The target was an mRNA interferase from Acidobacteriota, possibly a single domain of it: MSPLSLTRTFPHRGEICLVRLDKNRPALVISSNALNRHALDVCVVPLTSVEHRKFTLRVELPAGEGGLERRSWAKCDQVTTLEKALLRYPPLGRLSSATLARVESAIKTALELP

The starting binder was an antibody Fv: VH: QVQLQESGPGLVKPSETLSLTCTVSGFSLKNINIHWVRQAPGKGLEWLGVIATYDYINYNTPFTSRLTISVDTSKNQFSLKLSSVTAADTAVYYCARDRTHFFLHWGQGTLVTVSS VL: EIVLTQSPDFQSVTPKEKVTITCRASQSVDFFLHWYQQKPDQSPKLLIKHATELVSGIPSRFSGSGSGTDFTLTINSLEAEDAATYYCQQLASPQPTFGQGTKLEIK

Predicted structure:
Amino acid sequence: MSPLSLTRTFPHRGEICLVRLDKNRPALVISSNALNRHALDVCVVPLTSVEHRKFTLRVELPAGEGGLERRSWAKCDQVTTLEKALLRYPPLGRLSSATLARVESAIKTALELP
Amino acid sequence: QVQLQESGPGLVKPSETLSLTCTVSGFSLKNINIHWVRQAPGKGLEWLGVIATYDYINYNTPFTSRLTISVDTSKNQFSLKLSSVTAADTAVYYCARDRTHFFLHWGQGTLVTVSS
Amino acid sequence: EIVLTQSPDFQSVTPKEKVTITCRASQSVDFFLHWYQQKPDQSPKLLIKHATELVSGIPSRFSGSGSGTDFTLTINSLEAEDAATYYCQQLASPQPTFGQGTKLEIK
Repeated sequence: MSPLSLTRTFPHRGEICLVRLDKNRPALVISSNALNRHALDVCVVPLTSVEHRKFTLRVELPAGEGGLERRSWAKCDQVTTLEKALLRYPPLGRLSSATLARVESAIKTALELP
Repeated sequence: QVQLQESGPGLVKPSETLSLTCTVSGFSLKNINIHWVRQAPGKGLEWLGVIATYDYINYNTPFTSRLTISVDTSKNQFSLKLSSVTAADTAVYYCARDRTHFFLHWGQGTLVTVSS
Repeated sequence: EIVLTQSPDFQSVTPKEKVTITCRASQSVDFFLHWYQQKPDQSPKLLIKHATELVSGIPSRFSGSGSGTDFTLTINSLEAEDAATYYCQQLASPQPTFGQGTKLEIK
């Protein structure tokens, strides 16, 4: 176990991973890294590539953002807890700080947080 | 056009450090995962490790004490260093781009021979 | 470590025959099983991703099936250019592994 080798087996906040649900779906990890390291579960925001015009709290992720191939939306009203073991590695990528901030703002709105 | 190209010394003496680069083009270096895979002559494929430009890294367990993988995004280059080499490290070395957990794009490979 | 065991190791085949190669995983990899073709002095080429999905540009005579631990690559009317070594590969775990390979030669 060399200190020169860094192996990571948990997701970092802001990363997009494929998740084994009813099928493989991309999801954004939004839980804190302390939780991601130690807990059995993580909190994620599901993503969709299907545009739904509406008033819902969906944040657009341009193609290429977070390693996504296609333009996608973060469903910020559907924050979900799931087993960390359902996440697949390596992550697809990580959101920019600006995009993550927009997701955070939408989650605050959805949950009526200050 | 996505391209990956490995380069390295060809010959390395036993006990020395093998150093390789993988130069990439044709795509953004944000949010990419590059894997290193090697193949000894007449043998199968062996995964060495992965690095992402967003600070993810993982090594194959037997190599954790000898292997260092790095990236220089300003040069579009990924690097591999393998220390204390022996004849068992003679192989063709490949870099490959990971897309949704499969390797779609591979470099052409570079042969490294470990010999006195 | 997830071990992938291919069968057969070697097969001599006649053009236009149907060829079947199997890959067995030591534990479930769900559908994160991929097939590569490698010709001498070339890098591997992806044929099938996620067990069953044919990659764009790959001839339709290639197909994949299976899930979990048992997987099959099928070539439905072999052509001479298909003489190569075939590898399965998993990325269901953080440590990808490859099968030992199956070499096909033309009779």

The site centered on the target's Arg88 to Arg94 stretch, where Tyr89, Pro90 and Pro91 offered rings to pack against and the backbone offered hydrogen bonds. Around it lay the charged Arg8, Glu15 and Glu69. Binder residues are marked HC (heavy chain) or LC (light chain) and numbered sequentially along each chain, and unmarked residues belong to the target. All structures and binding changes here came from a computational model, and none was measured.

Each mutant was built on the best design so far, called the template. The first combined HC Asn31 to Glu with LC Asp30 to Tyr, and was predicted to be strongly affinity-reducing. HC Asn31, in CDR-H1, had rested against Gly66 and Gly93 and hydrogen-bonded to the Arg94 backbone, while LC Asp30, in CDR-L1, had formed a salt bridge with Arg88. The mutant could not be placed reliably on the target, so its contacts were unknown.

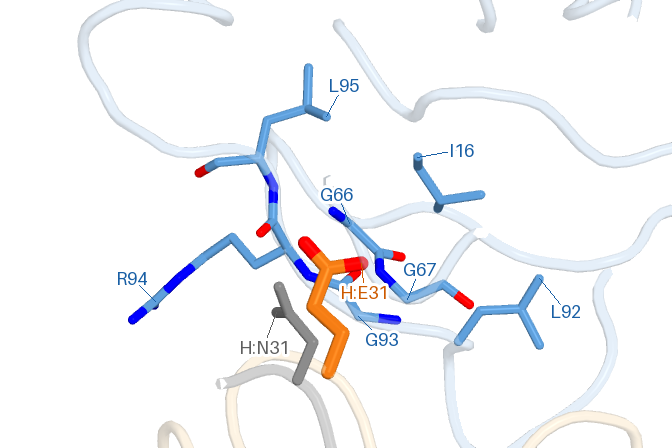
HC Asn31 to Glu laid onto the template's pose near Gly66, Gly93 and Arg94, with the old side chain gray, the new one orange and target residues blue. Dashes in these pictures mark polar contacts in a single prediction; the text follows the consensus of the predictions, so the two can differ.

Taken together, HC Asp55 to Gly and LC Ala92 to Phe appeared to favor binding greatly in the model. HC Asp55, in CDR-H2, had formed salt bridges with Arg8 and Arg94 but also sat near the negative Glu15. Glycine only grazed Arg8. In CDR-L3, the phenylalanine packed against Arg88, which alanine had hardly reached, although LC Asp30 lost its salt bridge there. Less repulsion, better packing or both may have outweighed the lost bridges. This mutant became the template.

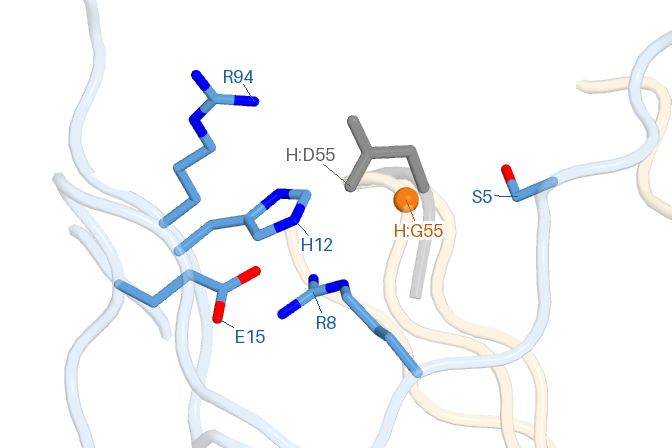
HC Asp55 to Gly, with Arg8, Glu15 and Arg94.

Predicted binding after HC Tyr54 to Thr and LC Phe31 to Ser was worse than the template's. The CDR-H2 tyrosine had lain across Glu15, Pro91, Gly93 and Arg94, with a hydrogen bond to the Pro91 backbone. Threonine kept only Gly93 and added a bond from its own backbone to Arg8. The serine gave up CDR-L1 packing on Asn24, and HC His101 lost its bond to the Pro90 backbone.

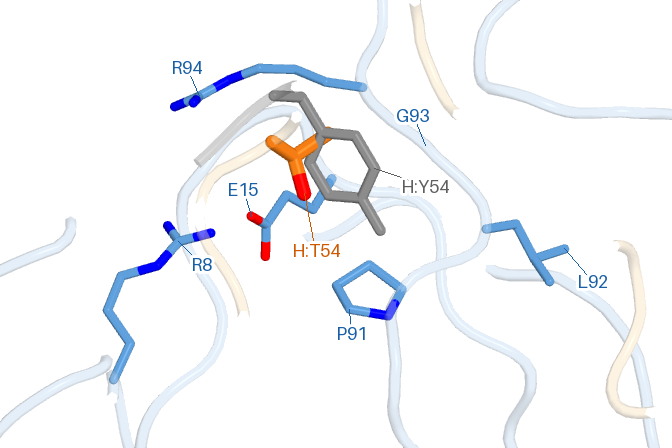
HC Tyr54 to Thr, with Arg8, Glu15, Pro91 and Gly93.

In the model, the mutant carrying HC Asn31 to Lys and LC Phe92 to Glu seemed to bind far less strongly than the template. No dependable pose emerged. A long lysine may have fitted poorly where asparagine had nestled against Gly66, Gly67 and Gly93, and the other mutation removed the ring that had covered Arg88.

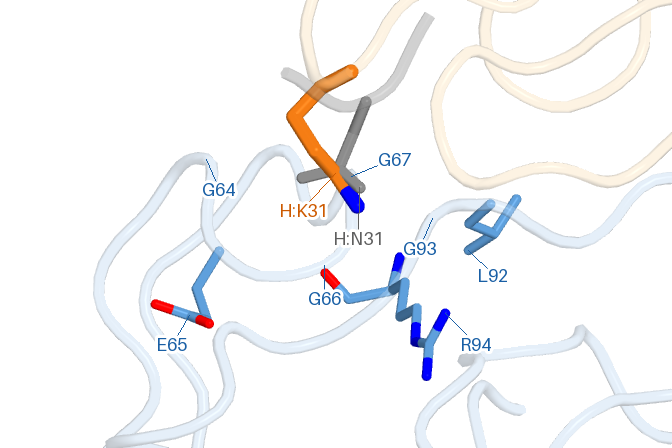
HC Asn31 to Lys laid onto the template's pose, near Gly66, Gly67 and Arg94.

With HC Gly55 to Trp and HC Arg99 to Asp in place, the binder was expected to bind much worse. HC Arg99, in CDR-H3, had formed a salt bridge with Glu69, which aspartate would tend to repel, and tryptophan added considerable bulk near Arg8. Either could have been responsible, but the mutant's placement was too uncertain to tell.

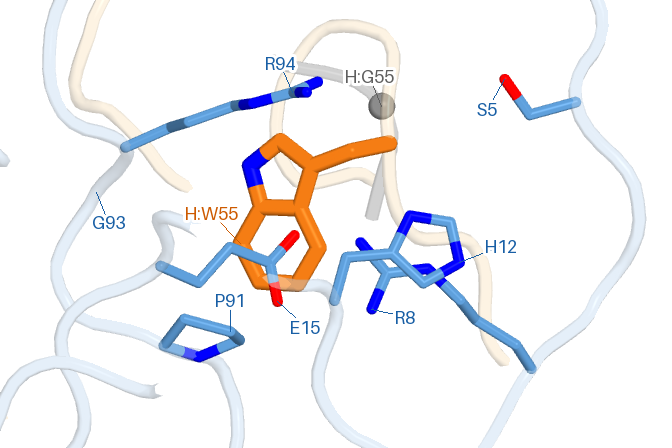
HC Gly55 to Trp laid onto the template's pose, near Arg8, Glu15 and Arg94.

Pairing HC Tyr54 to Thr with HC Asn58 to Gln was computed to be strongly affinity-reducing. HC Asn58, also in CDR-H2, had only brushed Thr7, Arg8 and Thr9, so the tyrosine had more contact to lose. Without a trustworthy pose, however, the new contacts could not be read.

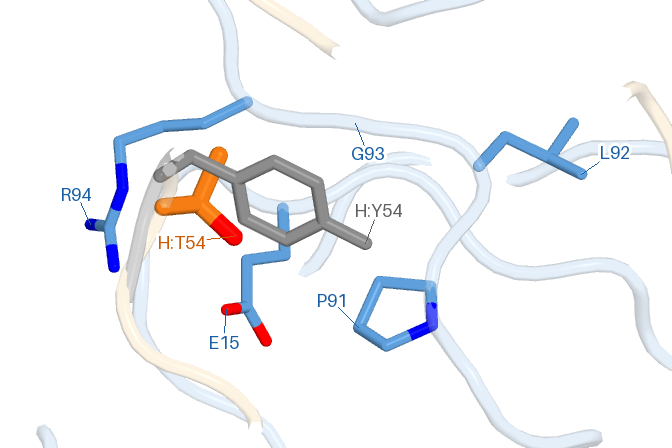
HC Tyr54 to Thr, with Glu15 and Pro91 through Arg94.

Taken on its own, HC Asp98 to Gly appeared to disfavor binding in the prediction. This CDR-H3 aspartate had packed against Pro90, and glycine made no consistent contact. The lost packing was the simplest explanation, though glycine may also have loosened the loop.

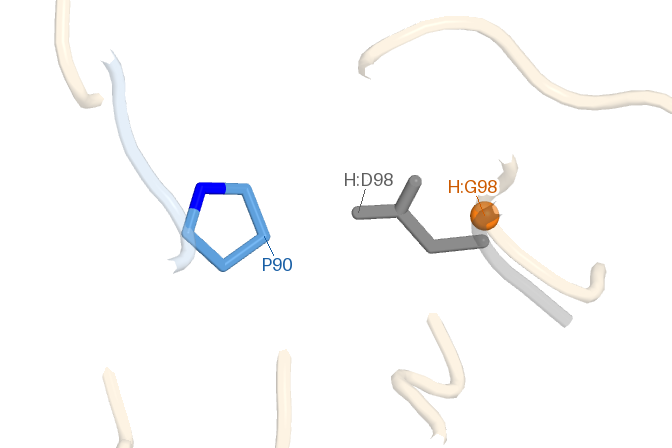
HC Asp98 to Gly, with Pro90.

Modelled binding after LC Phe31 to Ile and LC Phe32 to Ile was on par with that of the template, which was kept. Both CDR-L1 rings had leaned on Asn24, and LC Phe32 on Arg88 too. LC Ile31 made no lasting contact and LC Ile32 just skimmed Asn24, suggesting that this packing contributed little overall.

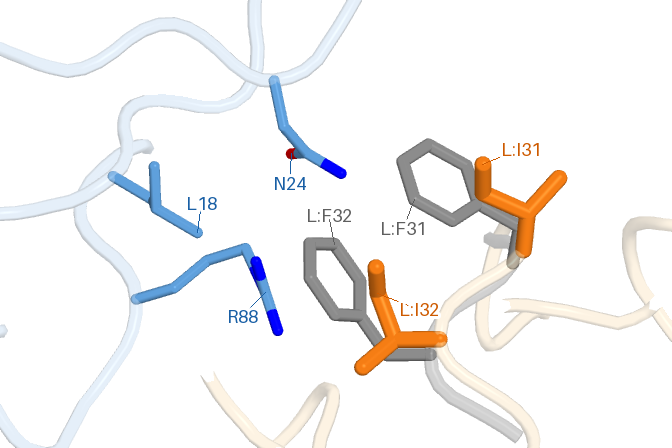
LC Phe31 to Ile and LC Phe32 to Ile, with Leu18, Asn24 and Arg88.

The mutant with HC Tyr54 to Thr and HC Thr100 to Gln seemed, by prediction, to bind far less strongly than the template. In CDR-H3, glutamine reached Glu69, whereas HC Thr100 had only grazed Leu92. HC Thr54 contacted Arg8, Gly93 and Arg94, but not Pro91. HC His101 also lost its packing on Pro90, and LC Pro94 its packing on Tyr89, so the center of the interface appeared to have loosened.

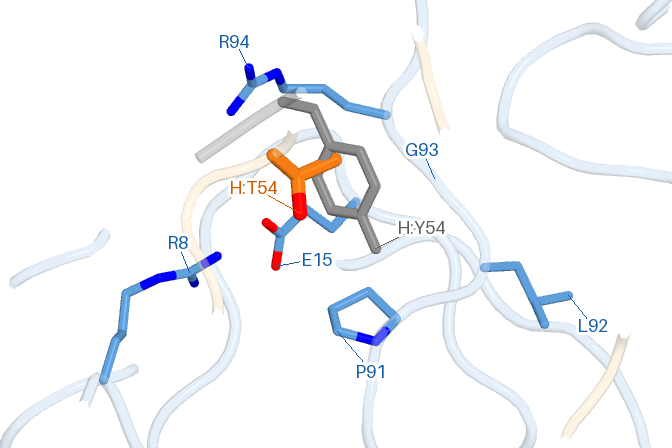
HC Tyr54 to Thr, with Arg8, Pro91, Gly93 and Arg94.

With HC Tyr54 to Thr and HC His101 to Leu in place, predicted binding fell steeply. The CDR-H3 histidine had touched Leu18, Arg88, Tyr89 and Pro90 and hydrogen-bonded to the Pro90 backbone, something a leucine side chain cannot do. The pair thus replaced contacts to both prolines, which may explain why no convincing pose was found.

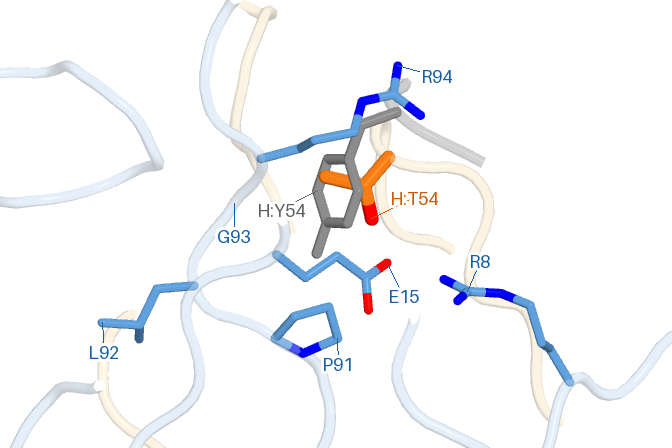
HC Tyr54 to Thr, with Glu15, Pro91 and Arg94.

The combination of HC Asn31 to Tyr and HC Ile57 to Asp was predicted to be strongly affinity-reducing. HC Ile57, in CDR-H2, had shared a backbone-to-backbone hydrogen bond with Arg8, which aspartate could in principle keep, while tyrosine replaced a small amide beside the target's glycines. The pose was unresolved, leaving the cause open.

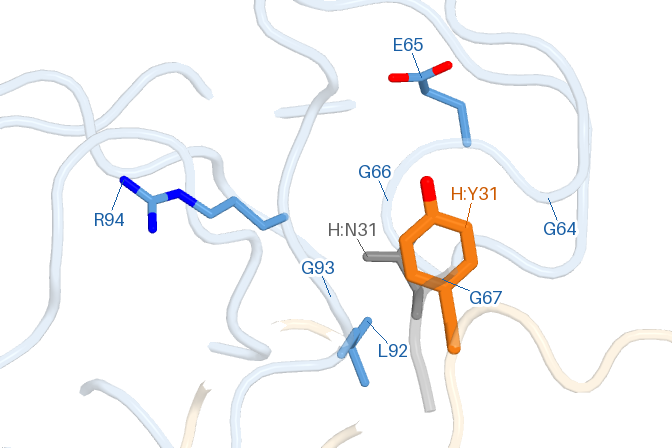
HC Asn31 to Tyr, with Gly66, Gly67, Gly93 and Arg94.

Taken as a pair, HC Gly55 to Ser and LC Phe32 to Ser appeared to disfavor modelled binding heavily. No reliable pose was available to explain it. Since isoleucine had been tolerated in place of LC Phe32, either serine was too small or polar there, or CDR-H2 perhaps depended on a backbone shape that glycine adopts more easily.

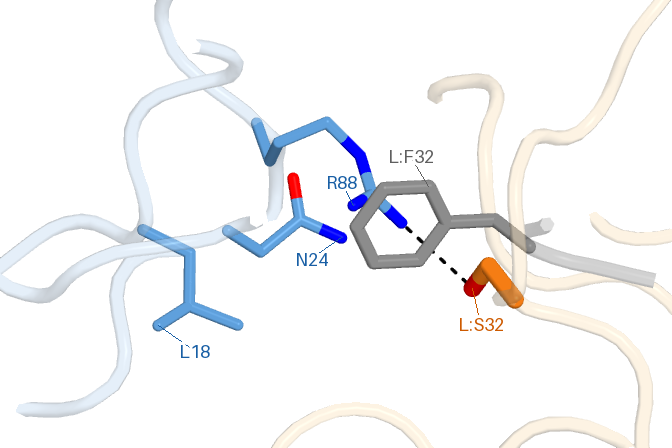
LC Phe32 to Ser, with Leu18, Asn24 and Arg88.

Computed binding after HC Tyr54 to Thr alone was far worse than the template's. Threonine hydrogen-bonded to Glu15 and, through its backbone, to Arg8, and it stayed against Gly93 and Arg94. HC Tyr56 and HC Asn58 even gained contact with Thr9. But the packing and bond at Pro91 were gone, and LC Pro94 left Tyr89. New polar contacts apparently could not replace the broad ring. The contacts did not explain why the loss had been milder alongside LC Phe31 to Ser.

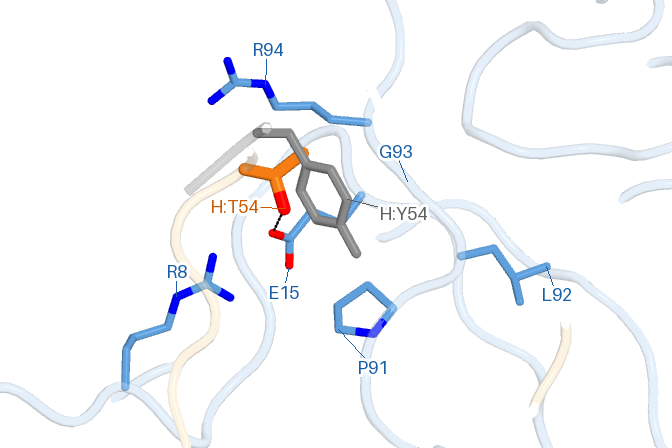
HC Tyr54 to Thr, with Arg8, Glu15 and Pro91 through Arg94.

In the model, the mutant with HC Asn31 to Tyr and LC Phe32 to Glu seemed to bind less strongly than the template. Tyrosine still lay against the three glycines, but bonded to the backbone of Gly66 instead of Arg94. Glutamate gained a hydrogen bond to Asn24 and a salt bridge with Arg88. Meanwhile HC Asn33 lost its bond to the Pro91 backbone and HC His101 its packing on Pro90, central losses that probably outweighed those gains.

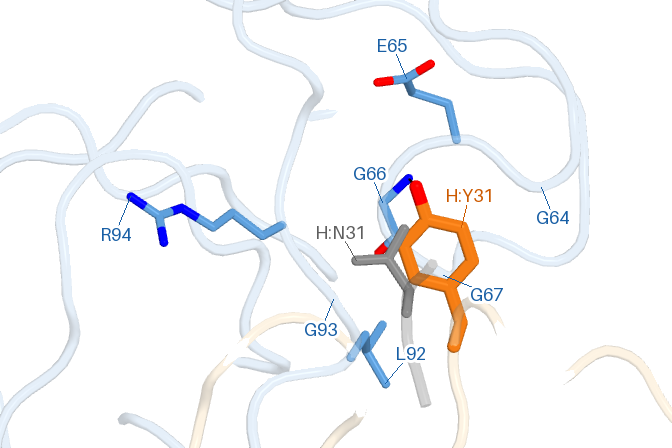
HC Asn31 to Tyr, with Gly66, Gly67 and Gly93.

With HC Thr100 to Tyr in place, the binder was expected to bind better. Where threonine had scarcely met Leu92, tyrosine packed against Leu18, Glu69 and Leu92 and hydrogen-bonded to the Glu69 backbone. Its ring likely covered nonpolar leucine surface that threonine was too short to reach. This mutant became the template.

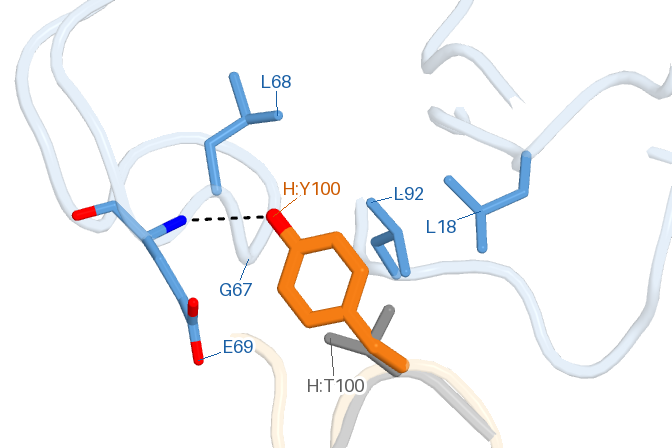
HC Thr100 to Tyr, with Leu18, Glu69 and Leu92.

HC Phe102 to Ala together with LC Leu91 to Ser was predicted to be affinity-enhancing, and both were kept. Neither side chain at HC position 102, in CDR-H3, contacted the target consistently. In CDR-L3, leucine had packed against Pro90, whereas serine only brushed Tyr89, and LC Phe31 lost touch with Asn24. These contacts did not account for the gain.

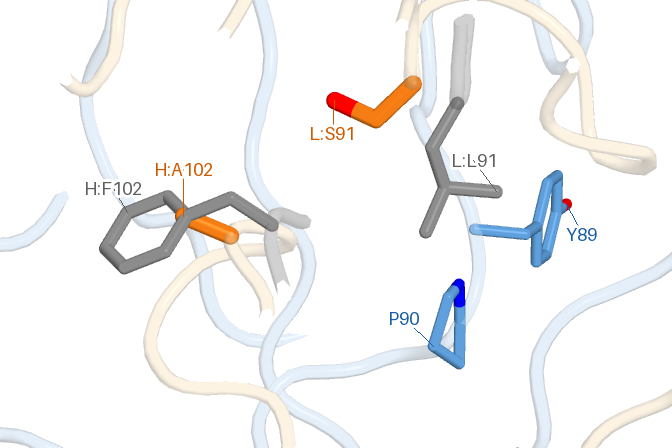
LC Leu91 to Ser and HC Phe102 to Ala, with Tyr89 and Pro90.

That mutant was the best design overall, with a confidently modelled interface and far better predicted binding than the start. It carried HC Asp55 to Gly, HC Thr100 to Tyr, HC Phe102 to Ala, LC Leu91 to Ser and LC Ala92 to Phe.

Its sequence was: VH: QVQLQESGPGLVKPSETLSLTCTVSGFSLKNINIHWVRQAPGKGLEWLGVIATYGYINYNTPFTSRLTISVDTSKNQFSLKLSSVTAADTAVYYCARDRYHAFLHWGQGTLVTVSS VL: EIVLTQSPDFQSVTPKEKVTITCRASQSVDFFLHWYQQKPDQSPKLLIKHATELVSGIPSRFSGSGSGTDFTLTINSLEAEDAATYYCQQSFSPQPTFGQGTKLEIK

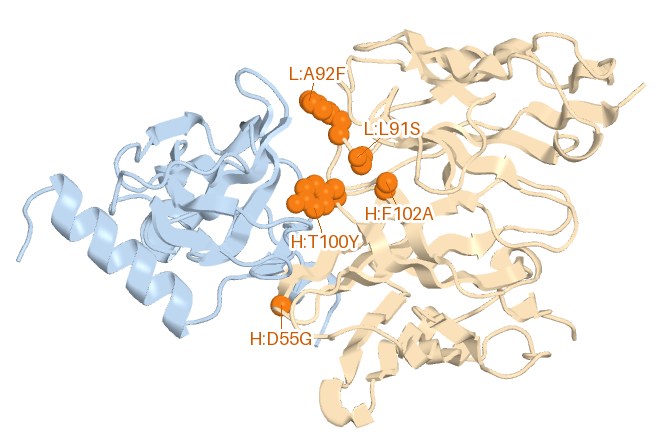
The final complex, with the target pale blue, the binder pale orange and side chains that differ from the start as orange spheres.

The predictions favored a binder that covered Tyr89 to Arg94 with rings and hydrogen-bonded to its backbone. The clearest evidence supported tyrosine at HC 54 over Pro91, tyrosine at HC 100 against Leu18 and Leu92, and aspartate rather than glycine at HC 98 beside Pro90. Contacts and paired mutations also pointed, less directly, to small amides at HC 31 and HC 33, histidine at HC 101, glycine at HC 55, a positive charge at HC 99 facing Glu69, and an aromatic at LC 92 against Arg88. The predictions argued against shrinking HC Tyr54 to threonine, and against adding polar contacts at the edges at the expense of the heavy chain's hold on Pro90 and Pro91.